Interviewer: The site on this putative PIN-family toxin, from a clostridial toxin-antitoxin system, puts greasy helical side chains beside charged ones. How does a binder cover the first kind without stranding the second away from water?

The target sequence is: MIVIADTNVFIDAIFHNDKDCMEILKREHKKELSFVMSNEMSEELLKTVFLHAIFLGCKLQDFQQPFSKIARALRRTIPFEPSVKLYICKDPCDNMFLECAVDYNVEYIISSDKDLLEISGKIKTKNKQNINILSPYDFINKHNLLKLKQRFR

The starting 88-residue minibinder is: MLTLEEKRKKARENAAWIKRRVRKDFPDDVERAREEMKRKGSKKPVLEVEISEDGDYVIYTIHLGERRVVIRAKGASILAAFREWLSQ

Here is the predicted structure of the unmutated complex.
């Protein structure tokens, strides 16, 4: 399954031990999920990771394992440069996630950002599918229920 | 090579990004820094941006409660500046 993850999915998994965000990264590592990312999204992620490390007073020598996880995840992403421009979000930096979803026909954006969550189901991909924006918890819970159905067939 | 005006424009863009990200991700620390600066009678903002006298560096100062973080950027890339800070 190809999805888009908000920057803070990675931040919460790495810096805050959020169990649902950690599970999403684990499923990507197991190739159950794949992330599509633009250059703008990748740059945002790296800048944000470094800013959080700076905020904690960490140095690269003390933070090698989290940086290694991010580097490996970034190498596995599907690179894509959207050609559409959107001006929907209150935070203009969030439009890039929607632009990528619309243009790559991605049905799921994973985010805990309230402003993004409120847009869920209100925007369609180029191929006219609804874009579902789900919290990490709701995404994991939805895909656990699908696994249970397959198990009891 | 960037002109001085291009360096100033990029510095403003980088400062805007830092400000948005810090407010989004660290709202309690931003509020604490504001209260501390008010208590000291300071008019300085939570995020300060300077270009060095020789024009070789842009200096970003982020106030975080009682602590401050100083980041020196030799180029237009804030990502490179962050990486350099982390490598020291």
């Amino acid at each position: 399954m190809i999805v888009i993850a908000d920057t803070n999915v990675f931040i919460d998994a790495i810096f805050h031990n959020d169990k649902d965000c950690m599970e999403i990264l684990k499923r990507e590592h197991k190739k159950e999920l794949s992330f599509v990312m633009s250059n703008e999204m990748s740059e945002e992620l790296l800048k944000t990771v470094f800013l959080h490390a700076i905020f904690l007073g960490c140095k690269l020598q003390d933070f090698q394992q989290p940086f290694s996880k991010i580097a490996r995840a970034l190498r596995r992403t599907i690179p894509f440069e959207p050609s559409v421009k959107l001006y929907i979000c209150k935070d203009p930096c969030d439009n890039m996630f929607l632009e990528c979803a619309v243009d790559y026909n991605v049905e799921y954006i994973i985010s805990s950002d309230k402003d993004l969550l409120e847009i869920s189901g209100k925007i369609k991909t180029k191929n006219k599918q609804n874009i579902n924006i789900l919290s990490p918890y709701d995404f994991i819970n939805k895909h656990n229920l699908l696994k249970l159905k397959q198990r009891f067939r | 090579m960037l002109t001085l005006e291009e360096k100033r424009k990029k510095a403003r863009e980088n400062a805007a990004w830092i400000k948005r990200r810090v407010r989004k991700d660290f709202p309690d620390d931003v509020e604490r820094a504001r209260e501390e600066m008010k208590r000291k009678g300071s008019k300085k903002p939570v995020l300060e941006v300077e270009i060095s006298e020789d024009g070789d560096y842009v200096i970003y100062t982020i106030h975080l409660g009682e602590r401050r973080v100083v980041i020196r950027a030799k180029g237009a890339s804030i990502l490179a500046a962050f990486r350099e800070w982390l490598s020291q």

Designer: We can follow that through mutations to the binder, comparing each step with the working design, the best so far. All structures and outcomes here are model predictions, and experiments might show something different.

Interviewer: In the binder's first helix, R21 forms a salt bridge with target E44, hydrogen-bonds to N8 and touches T48. Binder L64, on the second strand, meets target F55. Does binding rise after R21E+L64F?

Designer: No, it is predicted to fall sharply. No reliable bound arrangement emerges. Placing a negative charge beside target E44 plausibly turns attraction into repulsion, though L64F may contribute.

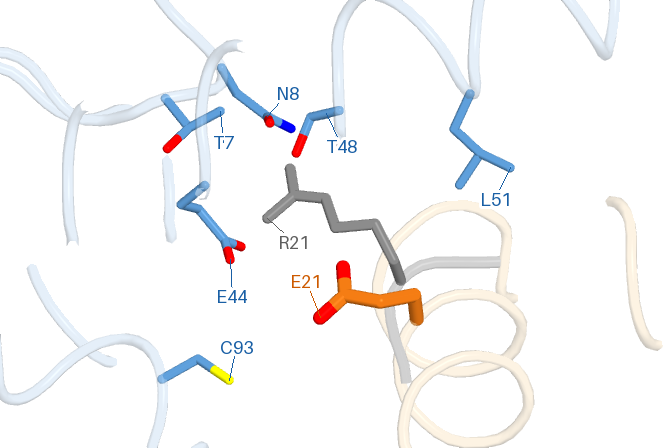
R21E, overlaid on the earlier pose near target N8, E44 and T48, with the old side chain gray, the new orange and target residues blue. Throughout, dashed lines are the polar contacts of just the one model drawn; the text follows the consensus of the predictions, so the two can differ.

Interviewer: On the binder's third strand, R67 hydrogen-bonds to the backbone of target I54 and F55. Is binding up, down or flat after R67F?

Designer: Flat, by prediction. Phenylalanine finds no lasting contact, so those hydrogen bonds seem dispensable, perhaps because water can replace them. The working design keeps arginine.

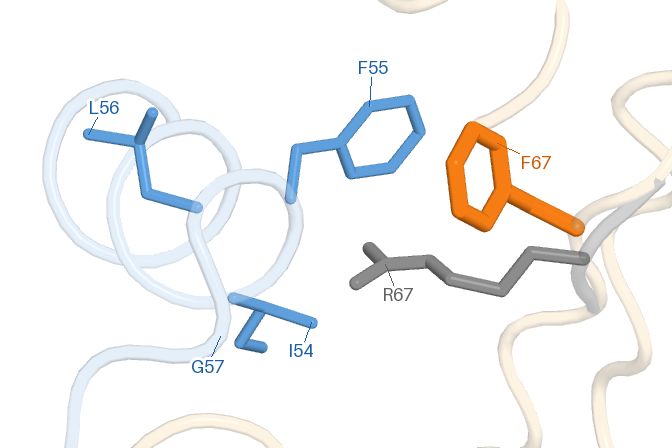
R67F beside target I54 and F55.

Interviewer: In the binder's third helix, L86 nestles among target F50, A53, I54 and L60, and shares a backbone hydrogen bond with L60. Does the L86V variant hold on more tightly?

Designer: Seemingly not; its modelled grip stays similar, and leucine remains. Valine keeps the target F50 contact and the backbone bond, suggesting that a smaller nonpolar side chain suffices.

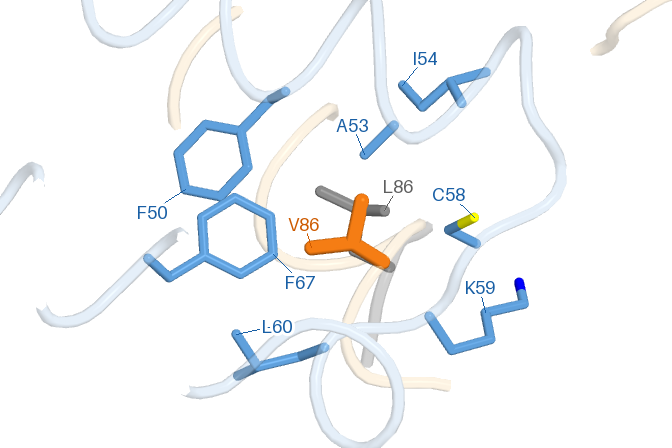
L86V near target F50, A53, I54 and L60.

Interviewer: On that helix, L79 touches target L46, K47 and F50, while binder F82 spans target K47, F50, L51 and I54. Does L79Q+F82W gain or lose affinity?

Designer: It loses predicted affinity. Glutamine only grazes the surface, and tryptophan shifts to target L46, V49 and F50. Either added polarity or added bulk could spoil the fit.

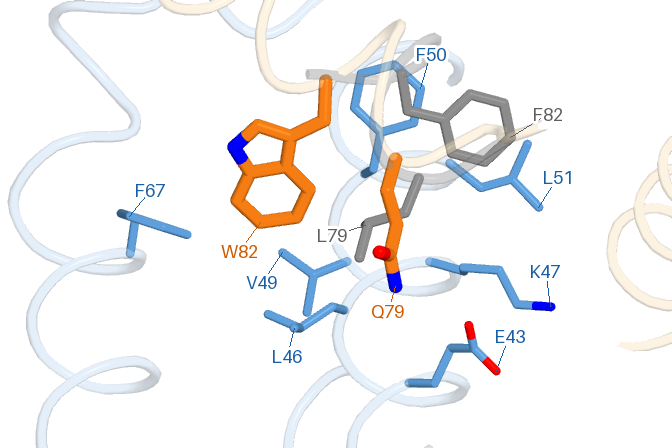
L79Q+F82W near target L46, K47, V49 and F50.

Interviewer: D25, in the binder's first helix, touches and hydrogen-bonds to target H52, and binder L86 sits in its nonpolar cluster. Can you help me understand how D25S+L86W affects recognition?

Designer: Predicted recognition suffers badly. Serine still bonds to target H52 but no longer rests against it. Tryptophan reaches target C58, K59 and F63, giving up F50, I54 and the backbone bond. It may be too large, but the two effects aren't separated.

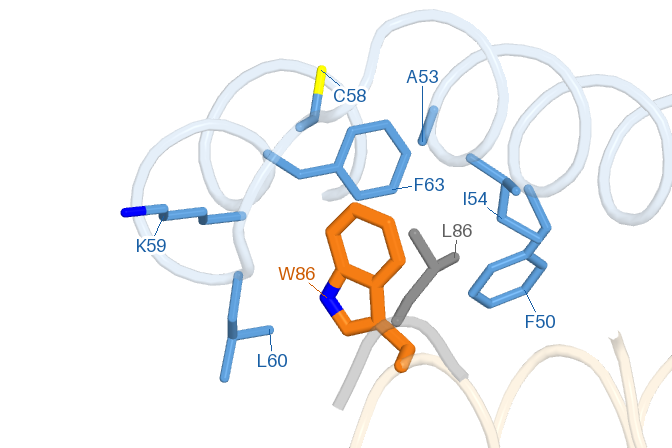
L86W among target A53, C58, K59, L60 and F63.

Interviewer: W17, also in the first helix, hydrogen-bonds to target E44 and lies against E44, K47 and L51. Binder D25 pairs with target H52. Does binding rise after W17N+D25Y?

Designer: No, computed binding falls steeply, and the binder's placement becomes uncertain. Losing the broad tryptophan ring could remove support, while tyrosine could crowd the region around target H52.

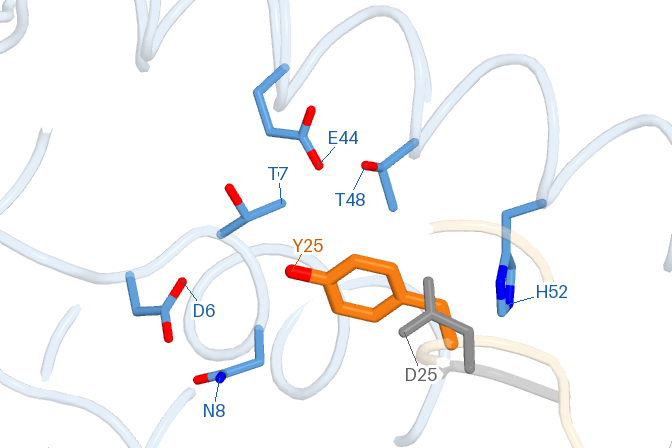
D25Y with target N8, T48 and H52.

Interviewer: Binder R21 bridges to target E44, and the binder's loop residue F26 covers target H52 and F55. Up, down or flat after R21N+F26S?

Designer: Far down in the prediction, without a trustworthy pose to inspect. Both replacements of R21 remove its reach and positive charge, which suggests these matter, although each comes with a second mutation. Here an aromatic ring disappears too.

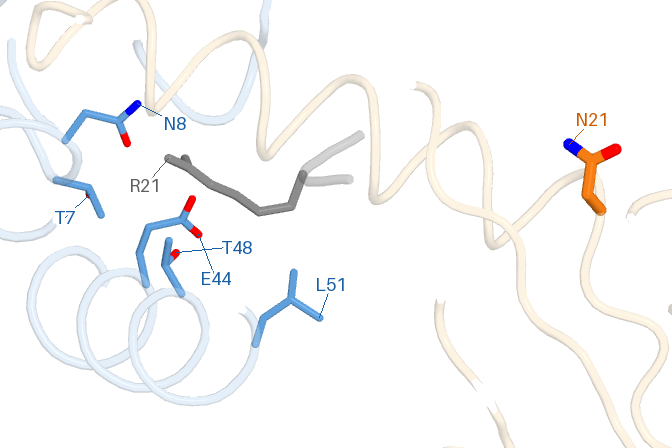
R21N overlaid on the earlier pose, near target N8, E44 and T48.

Interviewer: Binder F82 lies across the target helix, while the binder's terminal Q88 just brushes target K59. Does F82I+Q88Y hold on more tightly?

Designer: Seemingly not; its predicted grip loosens. Isoleucine retains only target F50, and tyrosine merely skims target L60. The lost span of the phenylalanine ring is a plausible cause, though Q88Y can't be excluded.

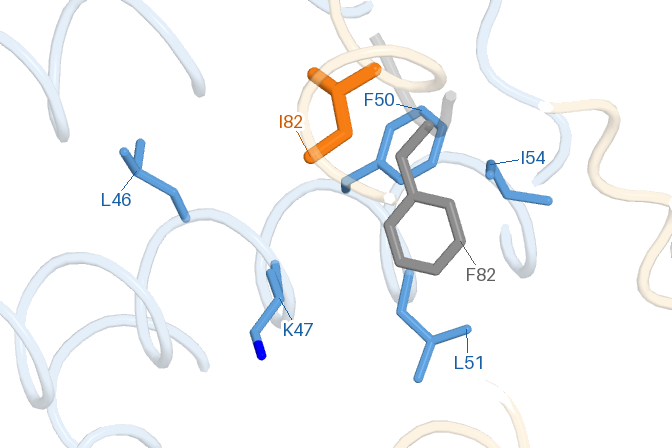
F82I near target K47, F50, L51 and I54.

Interviewer: V69, on the binder's third strand, touches target I54. Explain whether V69L gains or loses affinity.

Designer: It gains predicted affinity, and V69L enters the working design. Leucine rests against target F55 instead. Its extra reach probably helps the binder's strands enclose that ring and shield it from water.

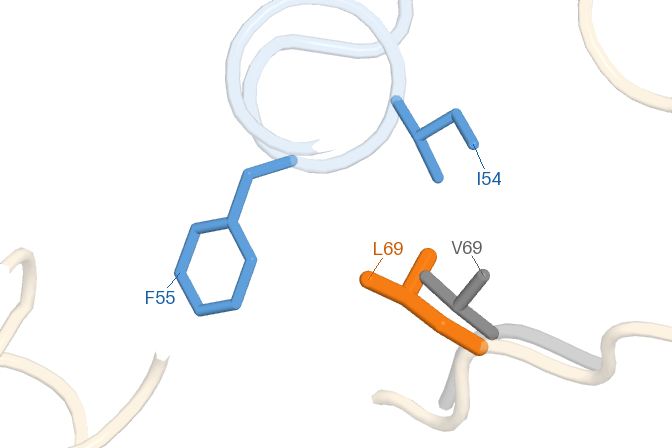
V69L beside target I54 and F55.

Interviewer: Back to binder F82 and its contacts with target K47, F50, L51 and I54. How does F82D alone affect recognition?

Designer: Recognition suffers in the model. Aspartate touches only target F50, and binder W85 loses its hold on target K59. Burying a charge is probably costly, but all three replacements lose target K47, L51 and I54, suggesting that phenylalanine's shape matters as well.

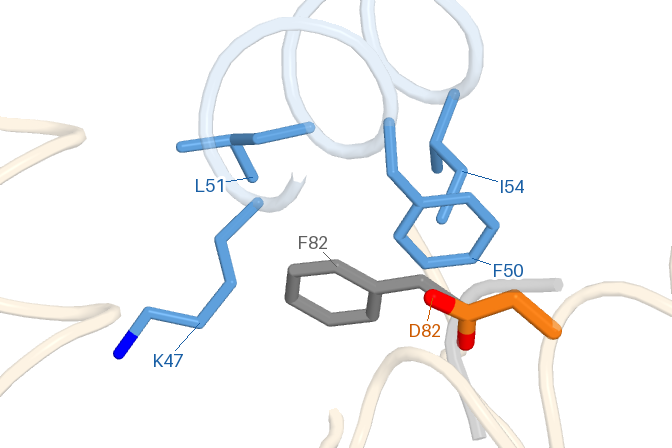
F82D near target K47, F50, L51 and I54.

Interviewer: Binder L79 reaches target L46, K47 and F50. Does binding rise after L79A?

Designer: No, it is expected to fall. Alanine reaches only target L46, and nearby binder F82 slips off target K47 and L51. Together with the glutamine variant, this suggests the position needs both length and nonpolar character.

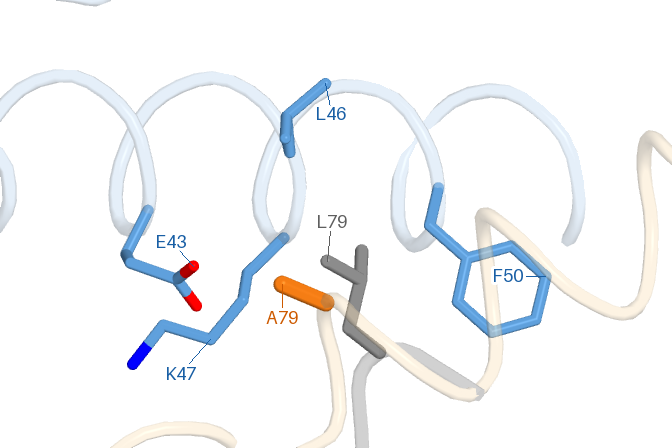
L79A near target L46, K47 and F50.

Interviewer: R83, in the binder's third helix, now only grazes target F50 and L60, while binder L86 sits against both. Up, down or flat after R83E+L86E?

Designer: Sharply down, as computed. Binder E83 has no stable partner, and E86 keeps only target L60, without the backbone bond. This greasy patch probably can't repay the cost of stripping water from a carboxylate, though either mutation may contribute.

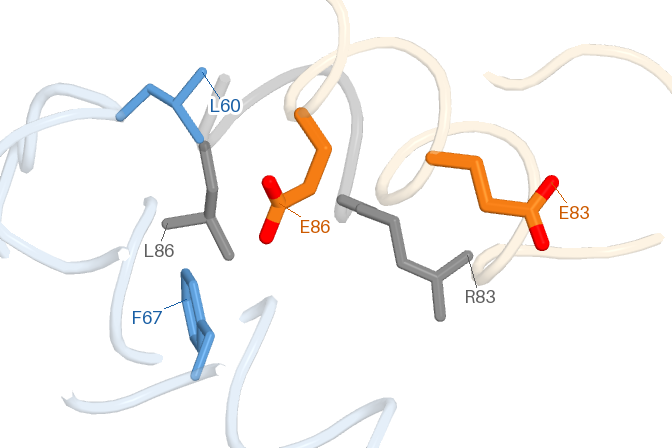
R83E+L86E near target L60 and F67, with the old binder overlaid on the new pose.

Interviewer: Binder L69 rests against target F55. Does the L69E variant hold on more tightly?

Designer: Seemingly not; its modelled grip loosens greatly. Glutamate leaves target F55 and scarcely reaches I54. Since this mutation comes alone, it is clearer evidence that length helps here when the side chain is nonpolar.

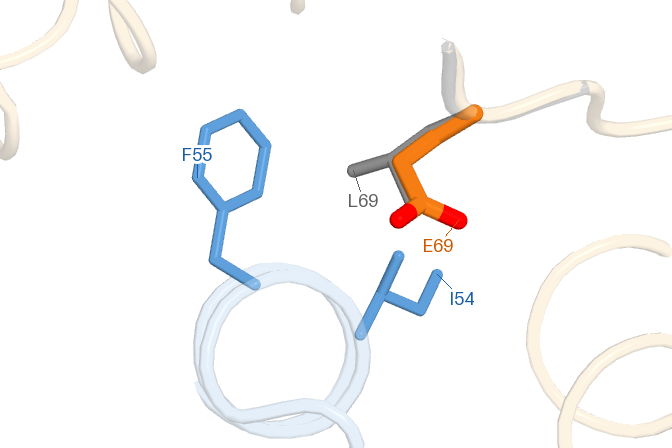
L69E beside target I54 and F55.

Interviewer: H63, on the binder's second strand, has no consistent target contact. I78, in its third helix, touches target K47. Does H63N+I78L gain or lose affinity?

Designer: It gains affinity in the prediction, so both join V69L in the working design. Asparagine remains out of contact, leucine still meets target K47, and binder F26 picks up target L51. These small changes don't clearly explain the gain or show which mutation supplies it.

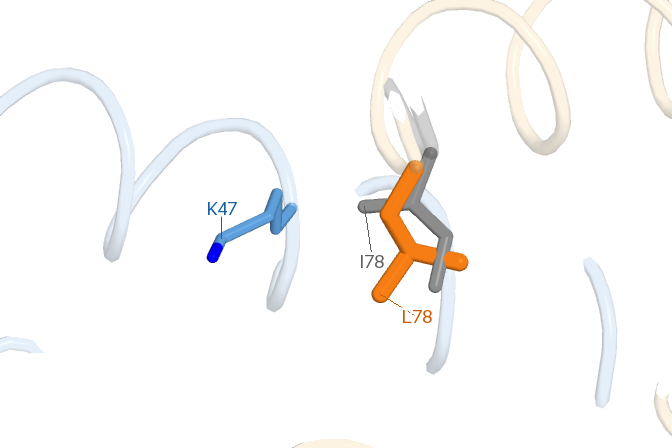
I78L beside target K47.

Interviewer: With binder L78 now against target K47, I wonder what L78V does to recognition.

Designer: Predicted recognition suffers. Valine still touches target K47, so the contacts alone don't explain it. Leucine may cover the lysine's hydrocarbon stem better, and it generally suits helices better than valine or isoleucine, which branch close to the backbone.

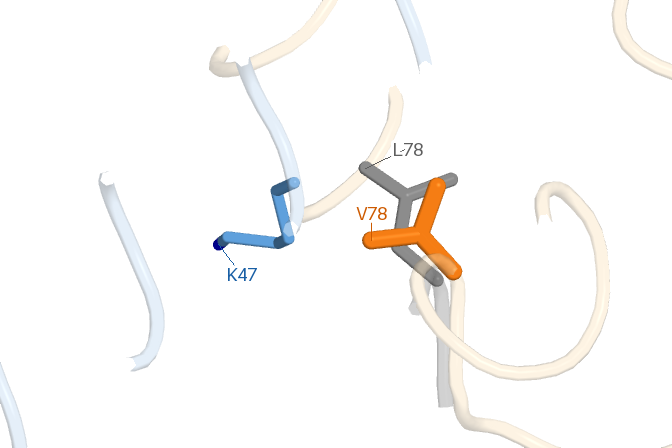
L78V beside target K47.

Interviewer: Binder L64 leans on target F55. Does binding rise after L64K?

Designer: No, modelled binding falls. Lysine keeps that contact and adds a hydrogen bond to the backbone of target F55, but binder R67 loses its own bond there, as does binder W85 with target K59. The new bond may be merely an exchange, paid for by bringing charge into a nonpolar cluster.

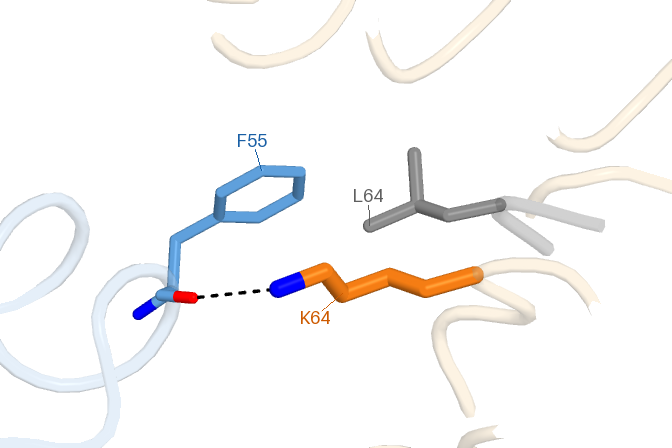
L64K beside target F55.

Interviewer: Binder W17 bonds to target E44 and covers K47, T48 and L51. W85, in the binder's third helix, touches target I54 and K59, with a backbone hydrogen bond to the latter. Up, down or flat after W17Y+W85F?

Designer: Down, by prediction. Tyrosine keeps target K47 and hydrogen-bonds to T48, but loses E44 and L51. Phenylalanine retains only target I54. The smaller rings apparently cover too little, at one position or both.

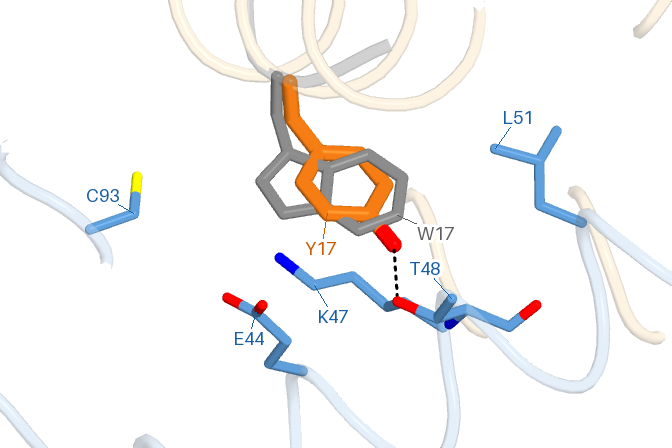
W17Y near target E44, K47, T48 and L51.

Interviewer: I62, on the binder's second strand, touches target F55, and binder L86 still meets target F50, A53, I54 and L60. Does I62Q+L86D hold on more tightly?

Designer: Seemingly not; its predicted grip is far looser, and no dependable pose remains. Both mutations put polar groups against greasy surfaces. That fits the earlier glutamate variant at binder position 86, although neither step isolates the acid.

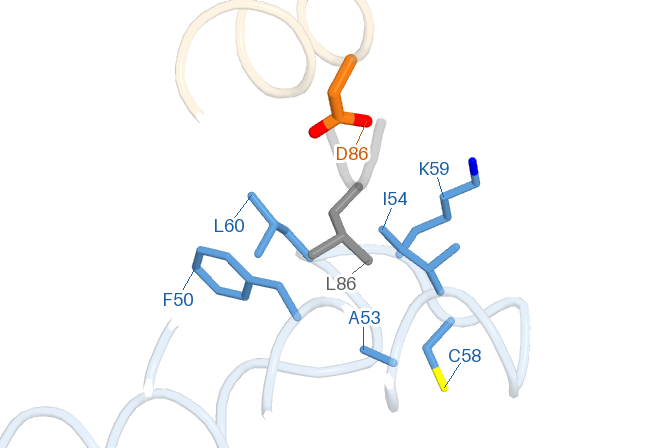
L86D overlaid on the earlier pose, near target F50, A53, I54 and L60.

Interviewer: Which design comes out best overall?

Designer: The one carrying H63N+V69L+I78L. It is predicted to bind far better than the start, with a confidently modelled interface.

Its sequence is: MLTLEEKRKKARENAAWIKRRVRKDFPDDVERAREEMKRKGSKKPVLEVEISEDGDYVIYTINLGERRLVIRAKGASLLAAFREWLSQ

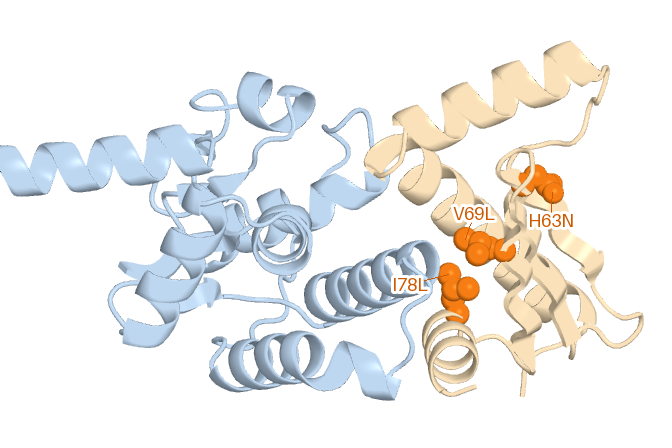
The whole final complex, with the target pale blue, the binder pale orange and the side chains changed by H63N+V69L+I78L as orange spheres.

Interviewer: So what does this target want from a binder?

Designer: The predictions favor a fitted nonpolar surface over target F50, L51, I54 and F55. On the binder's third helix, that means leucine at 78 and 79, phenylalanine at 82, and leucine or valine at 86, with W85 alongside. Binder F26, I62, L64 and L69 surround target F55, while the hydrogen bonding of binder R67 appears optional.

At the polar end, they favor keeping binder W17 and R21 against target E44, and binder D25 against target H52, though that evidence comes from paired mutations. Binder R20 and K24 also form modelled salt bridges with the target's acidic patch around D91, but no step tests them.

The predictions argue against charges on the greasy face, especially acids at binder positions 69, 82 and probably 86. They also discourage shortening L78 or L79 and reshaping F82. At those positions, they favor a side chain that matches the surface in shape as well as chemistry.